# Side-chain changes in a nanobody against a Streptomyces plasmid stabilization protein

The nanobody (VHH) covers a surface of the Streptomyces plasmid stabilization protein formed by an N-terminal strand and the helices that follow it. The strand offers backbone groups for hydrogen bonding, and the helices present hydrophobic side chains bordered by charged ones.

Target sequence: MTWQVVWEPAALNAAVGHLKGDPHSVDALLRAADQLAENERPEGSRAWGAEHRRLHHGPWRILYRVDPDTRTVHIEHVGRTGA

Starting nanobody sequence: EVQLLESGGGEVQPGGSLRLSCAASGFTGISLFNHWYRQAPGKQREWVSTIAFLGSIAYASSVKGRFTISRDNAKNTLYLQMSSLRAEDTAVYYCAKVTYDPDTLTIRKYWGQGTLVTVKP

The predicted pose of the binder on its target:
Amino acid sequence: MTWQVVWEPAALNAAVGHLKGDPHSVDALLRAADQLAENERPEGSRAWGAEHRRLHHGPWRILYRVDPDTRTVHIEHVGRTGA
Amino acid sequence: EVQLLESGGGEVQPGGSLRLSCAASGFTGISLFNHWYRQAPGKQREWVSTIAFLGSIAYASSVKGRFTISRDNAKNTLYLQMSSLRAEDTAVYYCAKVTYDPDTLTIRKYWGQGTLVTVKP
Repeated sequence: MTWQVVWEPAALNAAVGHLKGDPHSVDALLRAADQLAENERPEGSRAWGAEHRRLHHGPWRILYRVDPDTRTVHIEHVGRTGA
Repeated sequence: EVQLLESGGGEVQPGGSLRLSCAASGFTGISLFNHWYRQAPGKQREWVSTIAFLGSIAYASSVKGRFTISRDNAKNTLYLQMSSLRAEDTAVYYCAKVTYDPDTLTIRKYWGQGTLVTVKP
């Protein structure tokens, strides 16, 4: 069974803020987050406390919460490295 | 029902022009991205152009200066104006749409069926 991936409004707003500069890279960010539906612990991720994980994918850092009770991954923060 | 339908493909001579359309219907939520992709025979699907929610636009280097992406929000239609066409532009062209549903907090990507563009050698 797959995980549901949901985006908290603050994380979505941060991703949208990068659209002017790099729309193609924002699409890559969305694809990276979507792969969490199949694997909540992908290559490049690490535990971040009890409920959270952090994923590095290219220039992107994604902070997300894993909720096994609802089988949901909550995207809570995104940012770019090297800024 | 959610649909994307491309049209405007056909045969054209080198140096010619075509305008592709992609009509969208059945969508709710916020449209974050509208893309054009293309796939030539035997090749991987390749990104062509994007227009984003706030109007920012990007092009693949192979088409920059020759292709123009635009949209008509009142008609829910995406366009690709192709000019100075070359044989290497021959491909099936696909539109794609990325939406955000604020009720479910989910992002979805949708694809059209494609429209064939053939540039005769």

All structures and binding outcomes described here are computed predictions, not measurements. Residues are numbered sequentially along each chain, without an antibody numbering scheme.

In the starting model, binder F33 in CDR1 rests on the helical surface, and CDR2 lies over target L19, K20 and P23. CDR3 runs along the strand, where binder Y100 and L105 hydrogen-bond to the backbone of target W7. Binder H35 and K109 both engage target D27. Each design alters the nanobody and is compared with the reference, the best design up to that point, which is initially the starting sequence.

## Design 1: F to Y at position 33

Changing F to Y at position 33 is expected to reduce affinity. In the reference, F33 packs against target L19, P23, V26 and L30. Tyrosine adds a hydroxyl that may be costly to bury among these nonpolar residues, although the variant gives no reliable pose in which to check this. F33 is retained.

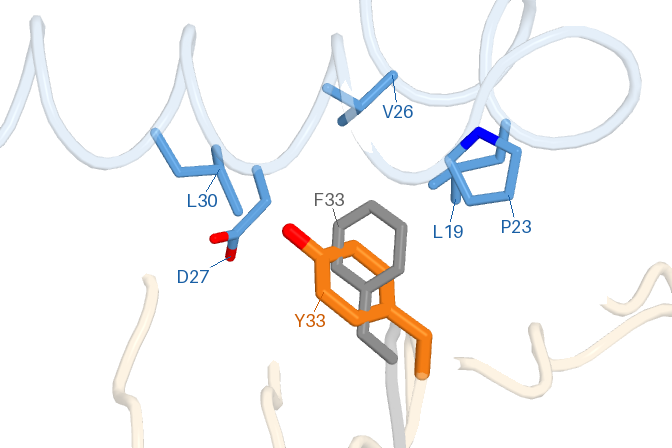
F to Y at position 33, with the old side chain in gray, the new one in orange, and target L19, P23, V26, D27 and L30 in blue. These views use one predicted model apiece and draw its polar contacts as dashes; the text goes by what most predictions agree on, which may be fewer bonds.

## Design 2: S to Y at position 56 and Y to F at position 100

With S to Y at position 56 and Y to F at position 100, predicted affinity falls. In the reference, S56 hydrogen-bonds to the backbone of target L19 and touches K20, while Y100 bonds to the backbone of target W7 and rests on L12. The variant cannot be placed confidently. Added bulk at 56 or the missing hydroxyl at 100 could be responsible, and neither change is kept.

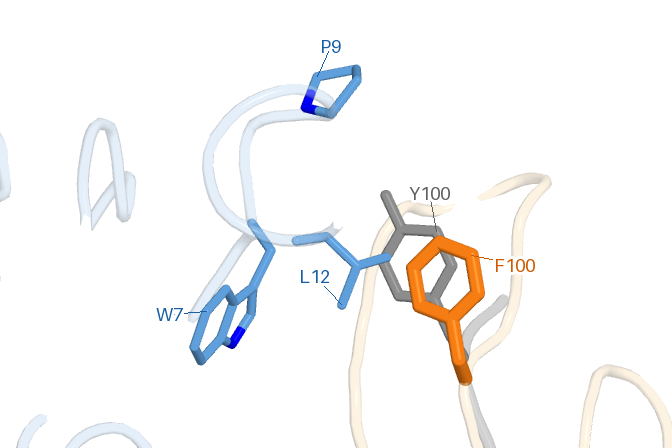
Y to F at position 100, near target W7, P9 and L12.

## Design 3: L to G at position 105 and I to L at position 107

Predicted affinity falls when L to G at position 105 accompanies I to L at position 107. In the reference, L105 covers target V6 and pairs its backbone with that of W7, and I107 sits against target W7 and L30. Glycine removes a side chain and may loosen CDR3, while leucine moves a branch point. With no dependable model of the variant, the cause stays open. The reference stands.

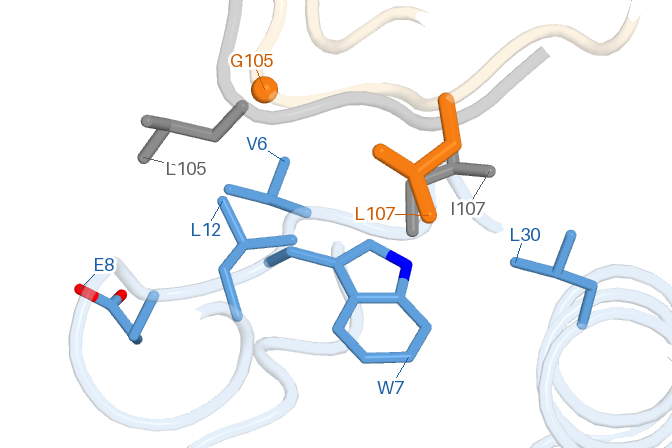
L to G at position 105 and I to L at position 107, with target V6, W7, E8, L12 and L30.

## Design 4: L to D at position 54

The change of L to D at position 54 is expected to enhance affinity. L54 in CDR2 has no stable contact with the target, whereas D54 forms a salt bridge with target K20, a plausible source of the gain. The pose also shifts: binder W47, F53 and I107 gain packing against target P23, V16 and L12, respectively, and binder F33 leaves target V26. This design becomes the reference.

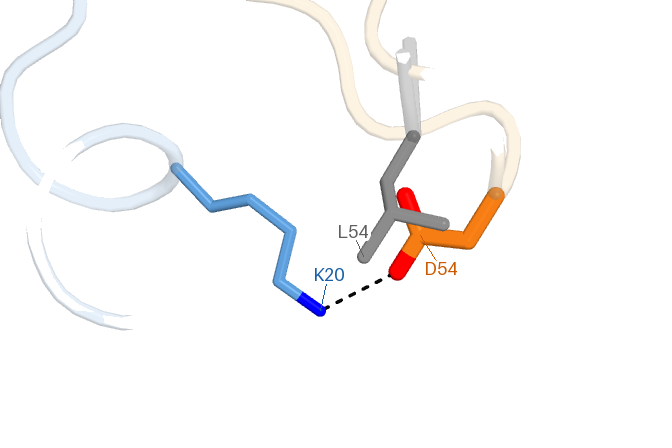
L to D at position 54, beside target K20.

## Design 5: F to I at position 33 and T to E at position 106

Predicted affinity falls sharply with F to I at position 33 and T to E at position 106. In the reference, F33 lies against target V16 and L19, and T106 only grazes target V5 and V6. No trustworthy pose emerges for the variant. A β-branched isoleucine may fit the helical surface poorly, or glutamate may be unfavorable beside the strand. Both changes are dropped.

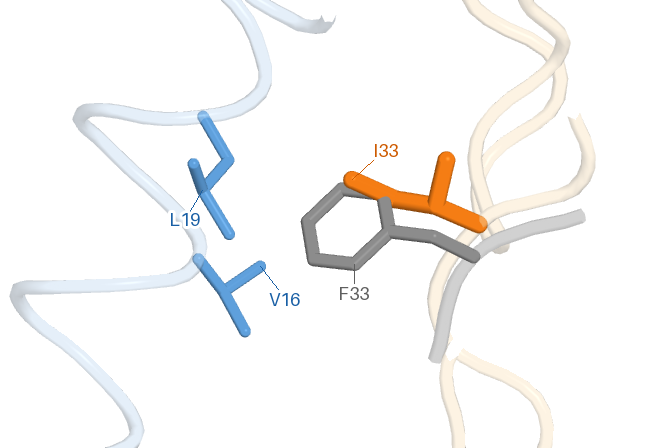
F to I at position 33, facing target V16 and L19.

## Design 6: D to S at position 54

Changing D to S at position 54 lowers predicted affinity. Serine cannot form the salt bridge to target K20 and merely brushes L19. As the pose moves, binder W47 and T50 lose target P23 and binder F53 loses target V16, while binder F33 and S56 reach target L30 and K20, respectively. Aspartate outranks both leucine and serine, which suggests that its charge helps in this setting. D54 stays.

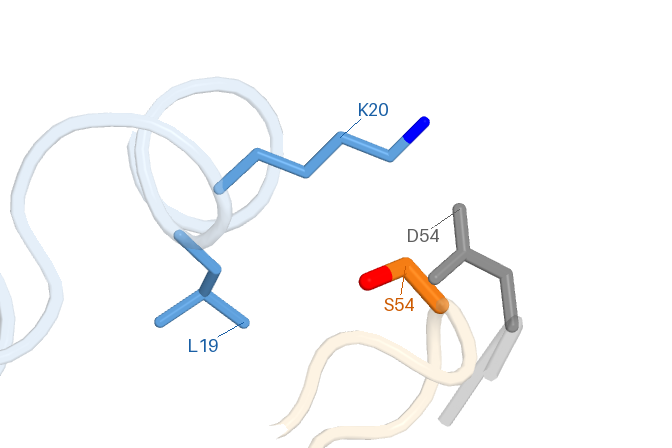
D to S at position 54, with target L19 and K20.

## Design 7: L to W at position 105

L to W at position 105 is expected to reduce affinity greatly. Leucine packs against target V6 while its backbone bonds to target W7, and the tryptophan variant has no well-defined pose. The large indole may prevent CDR3 from lying close enough to pair with the strand. L105 is retained.

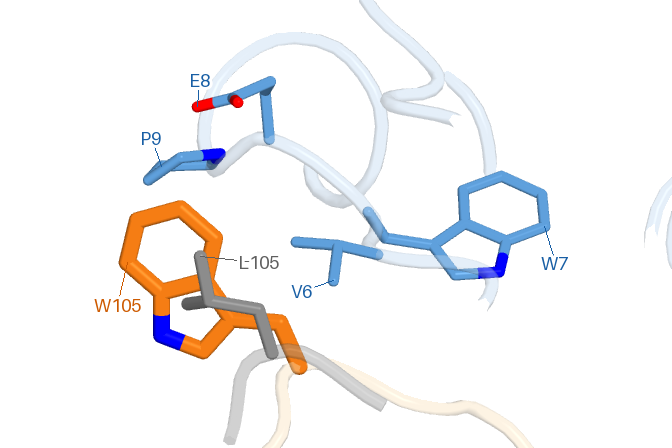
L to W at position 105, along target V6, W7, E8 and P9.

## Design 8: T to L at position 104 and L to W at position 105

Combining T to L at position 104 with L to W at position 105 makes predicted affinity fall steeply. In the reference, T104 makes only marginal contact with target V6, next to the strand pairing of L105. The variant's placement is again uncertain. Tryptophan at 105 produces a large loss alone, and leucine at 104 does not rescue it. Neither change is carried forward.

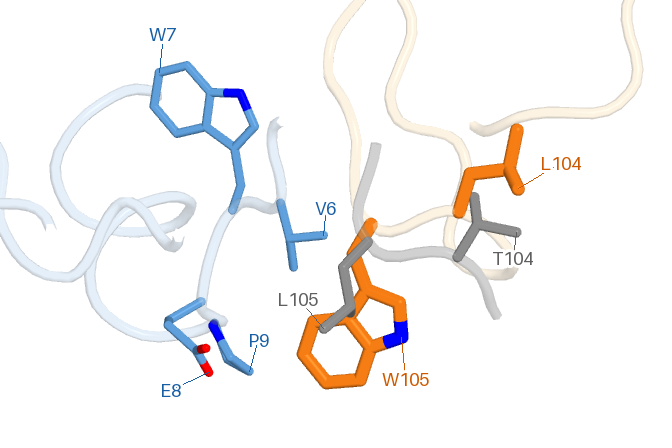
T to L at position 104 and L to W at position 105, with target V6, W7, E8 and P9.

## Design 9: F to L at position 33 and F to M at position 53

Predicted affinity rises with F to L at position 33 and F to M at position 53. Previously, F33 contacts target V16 and L19, and F53 contacts V16 alone. In the shifted pose, M53 covers both, and L33 lies against target D27. Binder H35 regains its hydrogen bond and packing with target D27, and binder A52 meets target L19.

The shift costs the salt bridge from binder D54 to target K20, along with the packing of binder W47 on target P23 and of binder I107 on target L12. Smaller, more flexible side chains may let the nanobody settle better on the helices, though neither change can be credited alone. Both enter the reference.

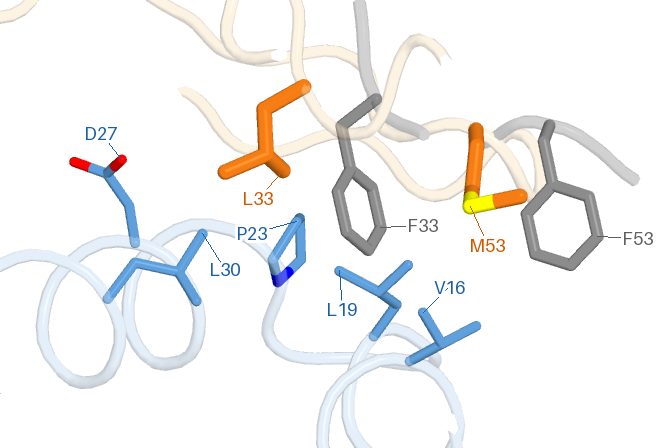
F to L at position 33 and F to M at position 53, with target V16, L19, P23, D27 and L30.

## Design 10: T to I at position 106

T to I at position 106 leaves predicted affinity essentially unchanged. Threonine skims target Q4, V5 and V6, whereas isoleucine packs against Q4. Extra nonpolar contact with this polar residue appears to add little, and the reference keeps T106.

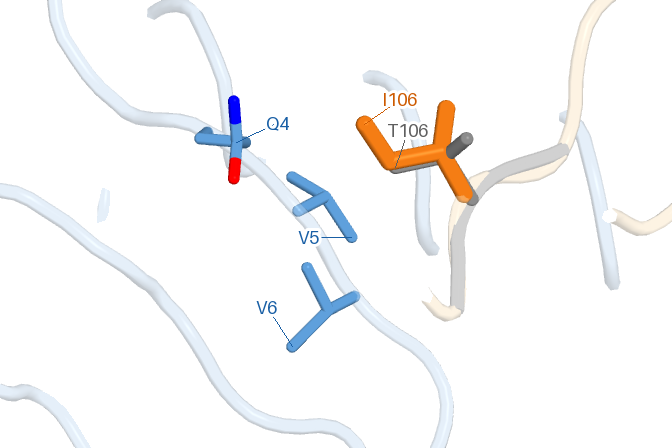
T to I at position 106, beside target Q4, V5 and V6.

## Design 11: H to R at position 35 and Y to W at position 100

Together, H to R at position 35 and Y to W at position 100 are expected to reduce affinity substantially. R35 replaces the histidine's hydrogen bond to target D27 with a salt bridge. W100 preserves the contacts with the target W7 backbone and L12 and adds P9, while binder L32 also reaches target L12. However, binder L33 and K109 both lose target D27, and the lysine moves away from target R31 to pair with D34.

These contacts do not readily explain so large a loss, although R35 may displace other partners of target D27. The reference is unchanged.

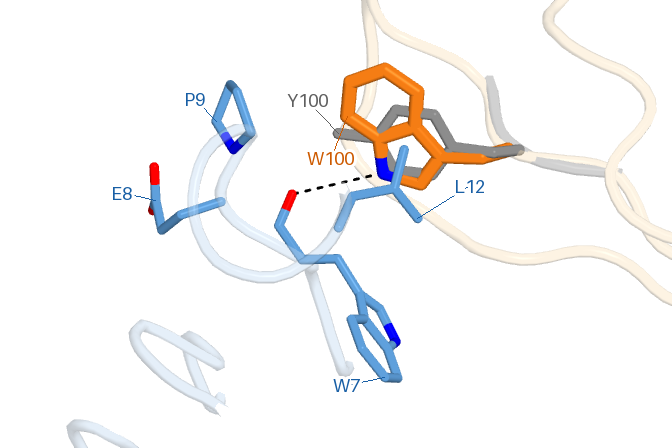
Y to W at position 100, with target W7, E8, P9 and L12.

## Design 12: T to R at position 106 and K to R at position 109

With T to R at position 106 and K to R at position 109, predicted affinity rises sharply. R106 packs against target V6, which threonine only grazes. R109 keeps the lysine's salt bridge to target D27 and remains near the like-charged target R31, but now also packs against it. Flat guanidinium groups spread their charge and can stack, which may make this proximity more favorable. The separate contributions are unresolved, and both changes pass into the reference.

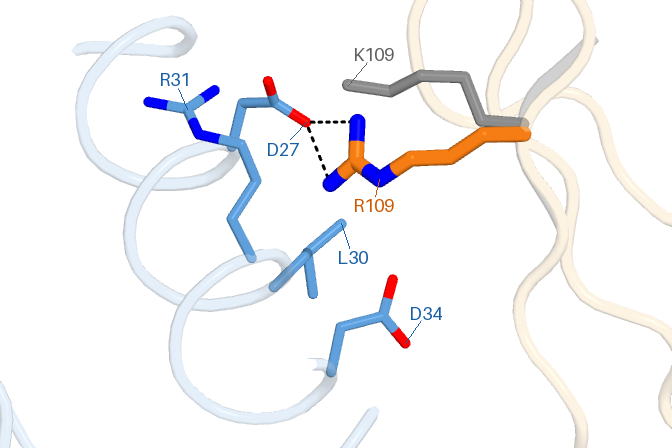
K to R at position 109, among target D27, L30, R31 and D34.

## Design 13: S to K at position 56 and L to S at position 105

A large fall in predicted affinity follows S to K at position 56 and L to S at position 105. S56 rests on target P23, whereas K56 makes only glancing contact with target K20, a residue of like charge. S105 still touches target V6 but loses the leucine's packing on P9 and its backbone hydrogen bond with W7. Binder M53 also loses target V16. Weaker strand pairing and charge repulsion may both contribute, and neither change is kept.

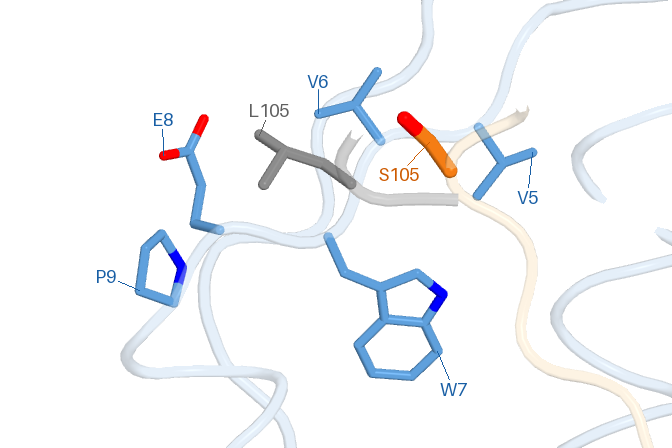
L to S at position 105, along target V5 through P9.

## Design 14: I to P at position 57

Changing I to P at position 57 is expected to reduce affinity. Isoleucine lightly touches target P23, and proline makes no persistent contact. The neighboring binder S56 loses its packing on target P23, although binder L33 gains target L19. Proline restricts the backbone and lacks an amide hydrogen, so it may distort this end of CDR2. I57 is retained.

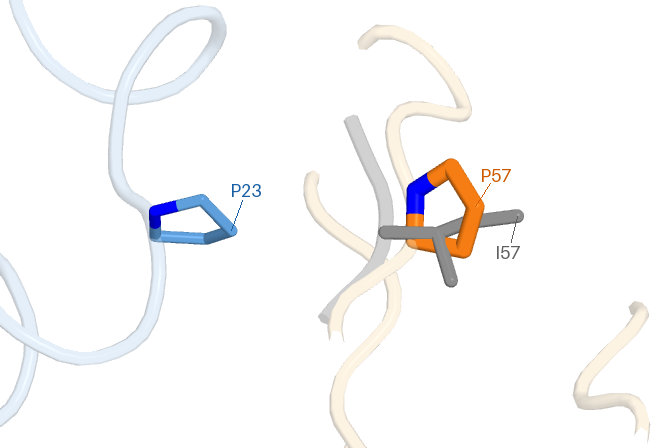
I to P at position 57, near target P23.

## Design 15: A to W at position 58 and Y to L at position 100

Predicted affinity falls greatly with A to W at position 58 and Y to L at position 100. In the reference, A58 fits against target P23, and Y100 engages the target W7 backbone and L12. The variant yields no reliable complex. Tryptophan may be too large for the space at 58, and a leucine side chain cannot hydrogen-bond as tyrosine does. Both changes are discarded.

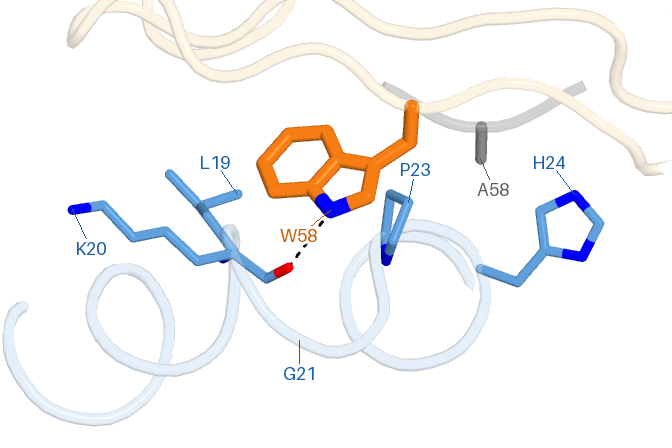
A to W at position 58, with target L19, K20, G21, P23 and H24.

## Design 16: S to A at position 56

Predicted affinity holds about level with S to A at position 56. Both residues pack against target P23, suggesting that the serine hydroxyl matters little in this pose. The reference keeps S56.

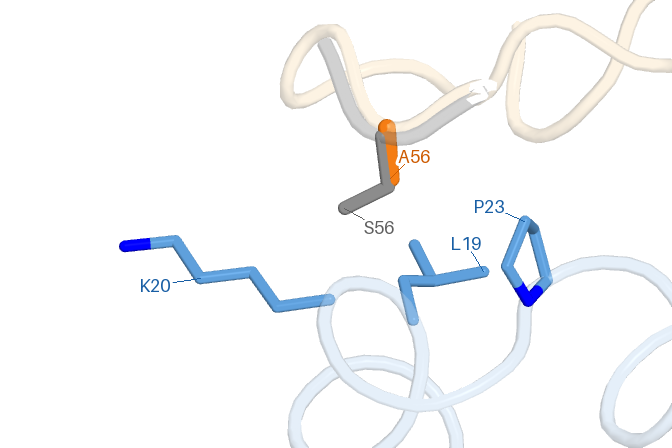
S to A at position 56, beside target L19, K20 and P23.

## The combined changes

The best design overall is design 12, with a predicted affinity far above that of the start and a confidently modeled interface. It carries F to L at position 33, F to M at position 53, L to D at position 54, T to R at position 106 and K to R at position 109.

Final nanobody sequence: EVQLLESGGGEVQPGGSLRLSCAASGFTGISLLNHWYRQAPGKQREWVSTIAMDGSIAYASSVKGRFTISRDNAKNTLYLQMSSLRAEDTAVYYCAKVTYDPDTLRIRRYWGQGTLVTVKP

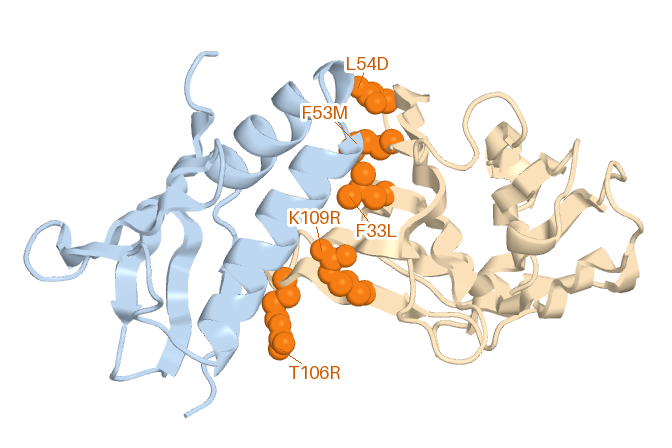
The final complex, with the target in pale blue, the binder in pale orange and side chains that differ from the start as orange spheres.

## What the predictions favor at this site

Along the target strand, the predictions favor a CDR3 that hydrogen-bonds to the W7 backbone through binder Y100 and L105. Medium-sized aliphatic side chains supply the packing, with binder L105 on target V6 and P9 and binder I107 on target W7 and L30. Arginines at 106 and 109 are favored as a pair, the first lying on target V6 and the second joining binder H35 at target D27.

Over the helices, the models prefer the flexible hydrophobic pair of binder L33 and M53, with methionine covering target V16 and L19. Aspartate is favored at 54, although in the final pose it touches target L19 and hydrogen-bonds to the K20 backbone in place of the earlier salt bridge. Small residues suit the surface at target P23: serine or alanine at 56, and alanine at 58.

The predictions argue directly against tyrosine at 33, serine at 54, proline at 57 and especially tryptophan at 105. Large residues at 56 or 58, very small ones at 105, arginine at 35 and replacements of Y100 also appear unfavorable, but that evidence comes only from paired changes.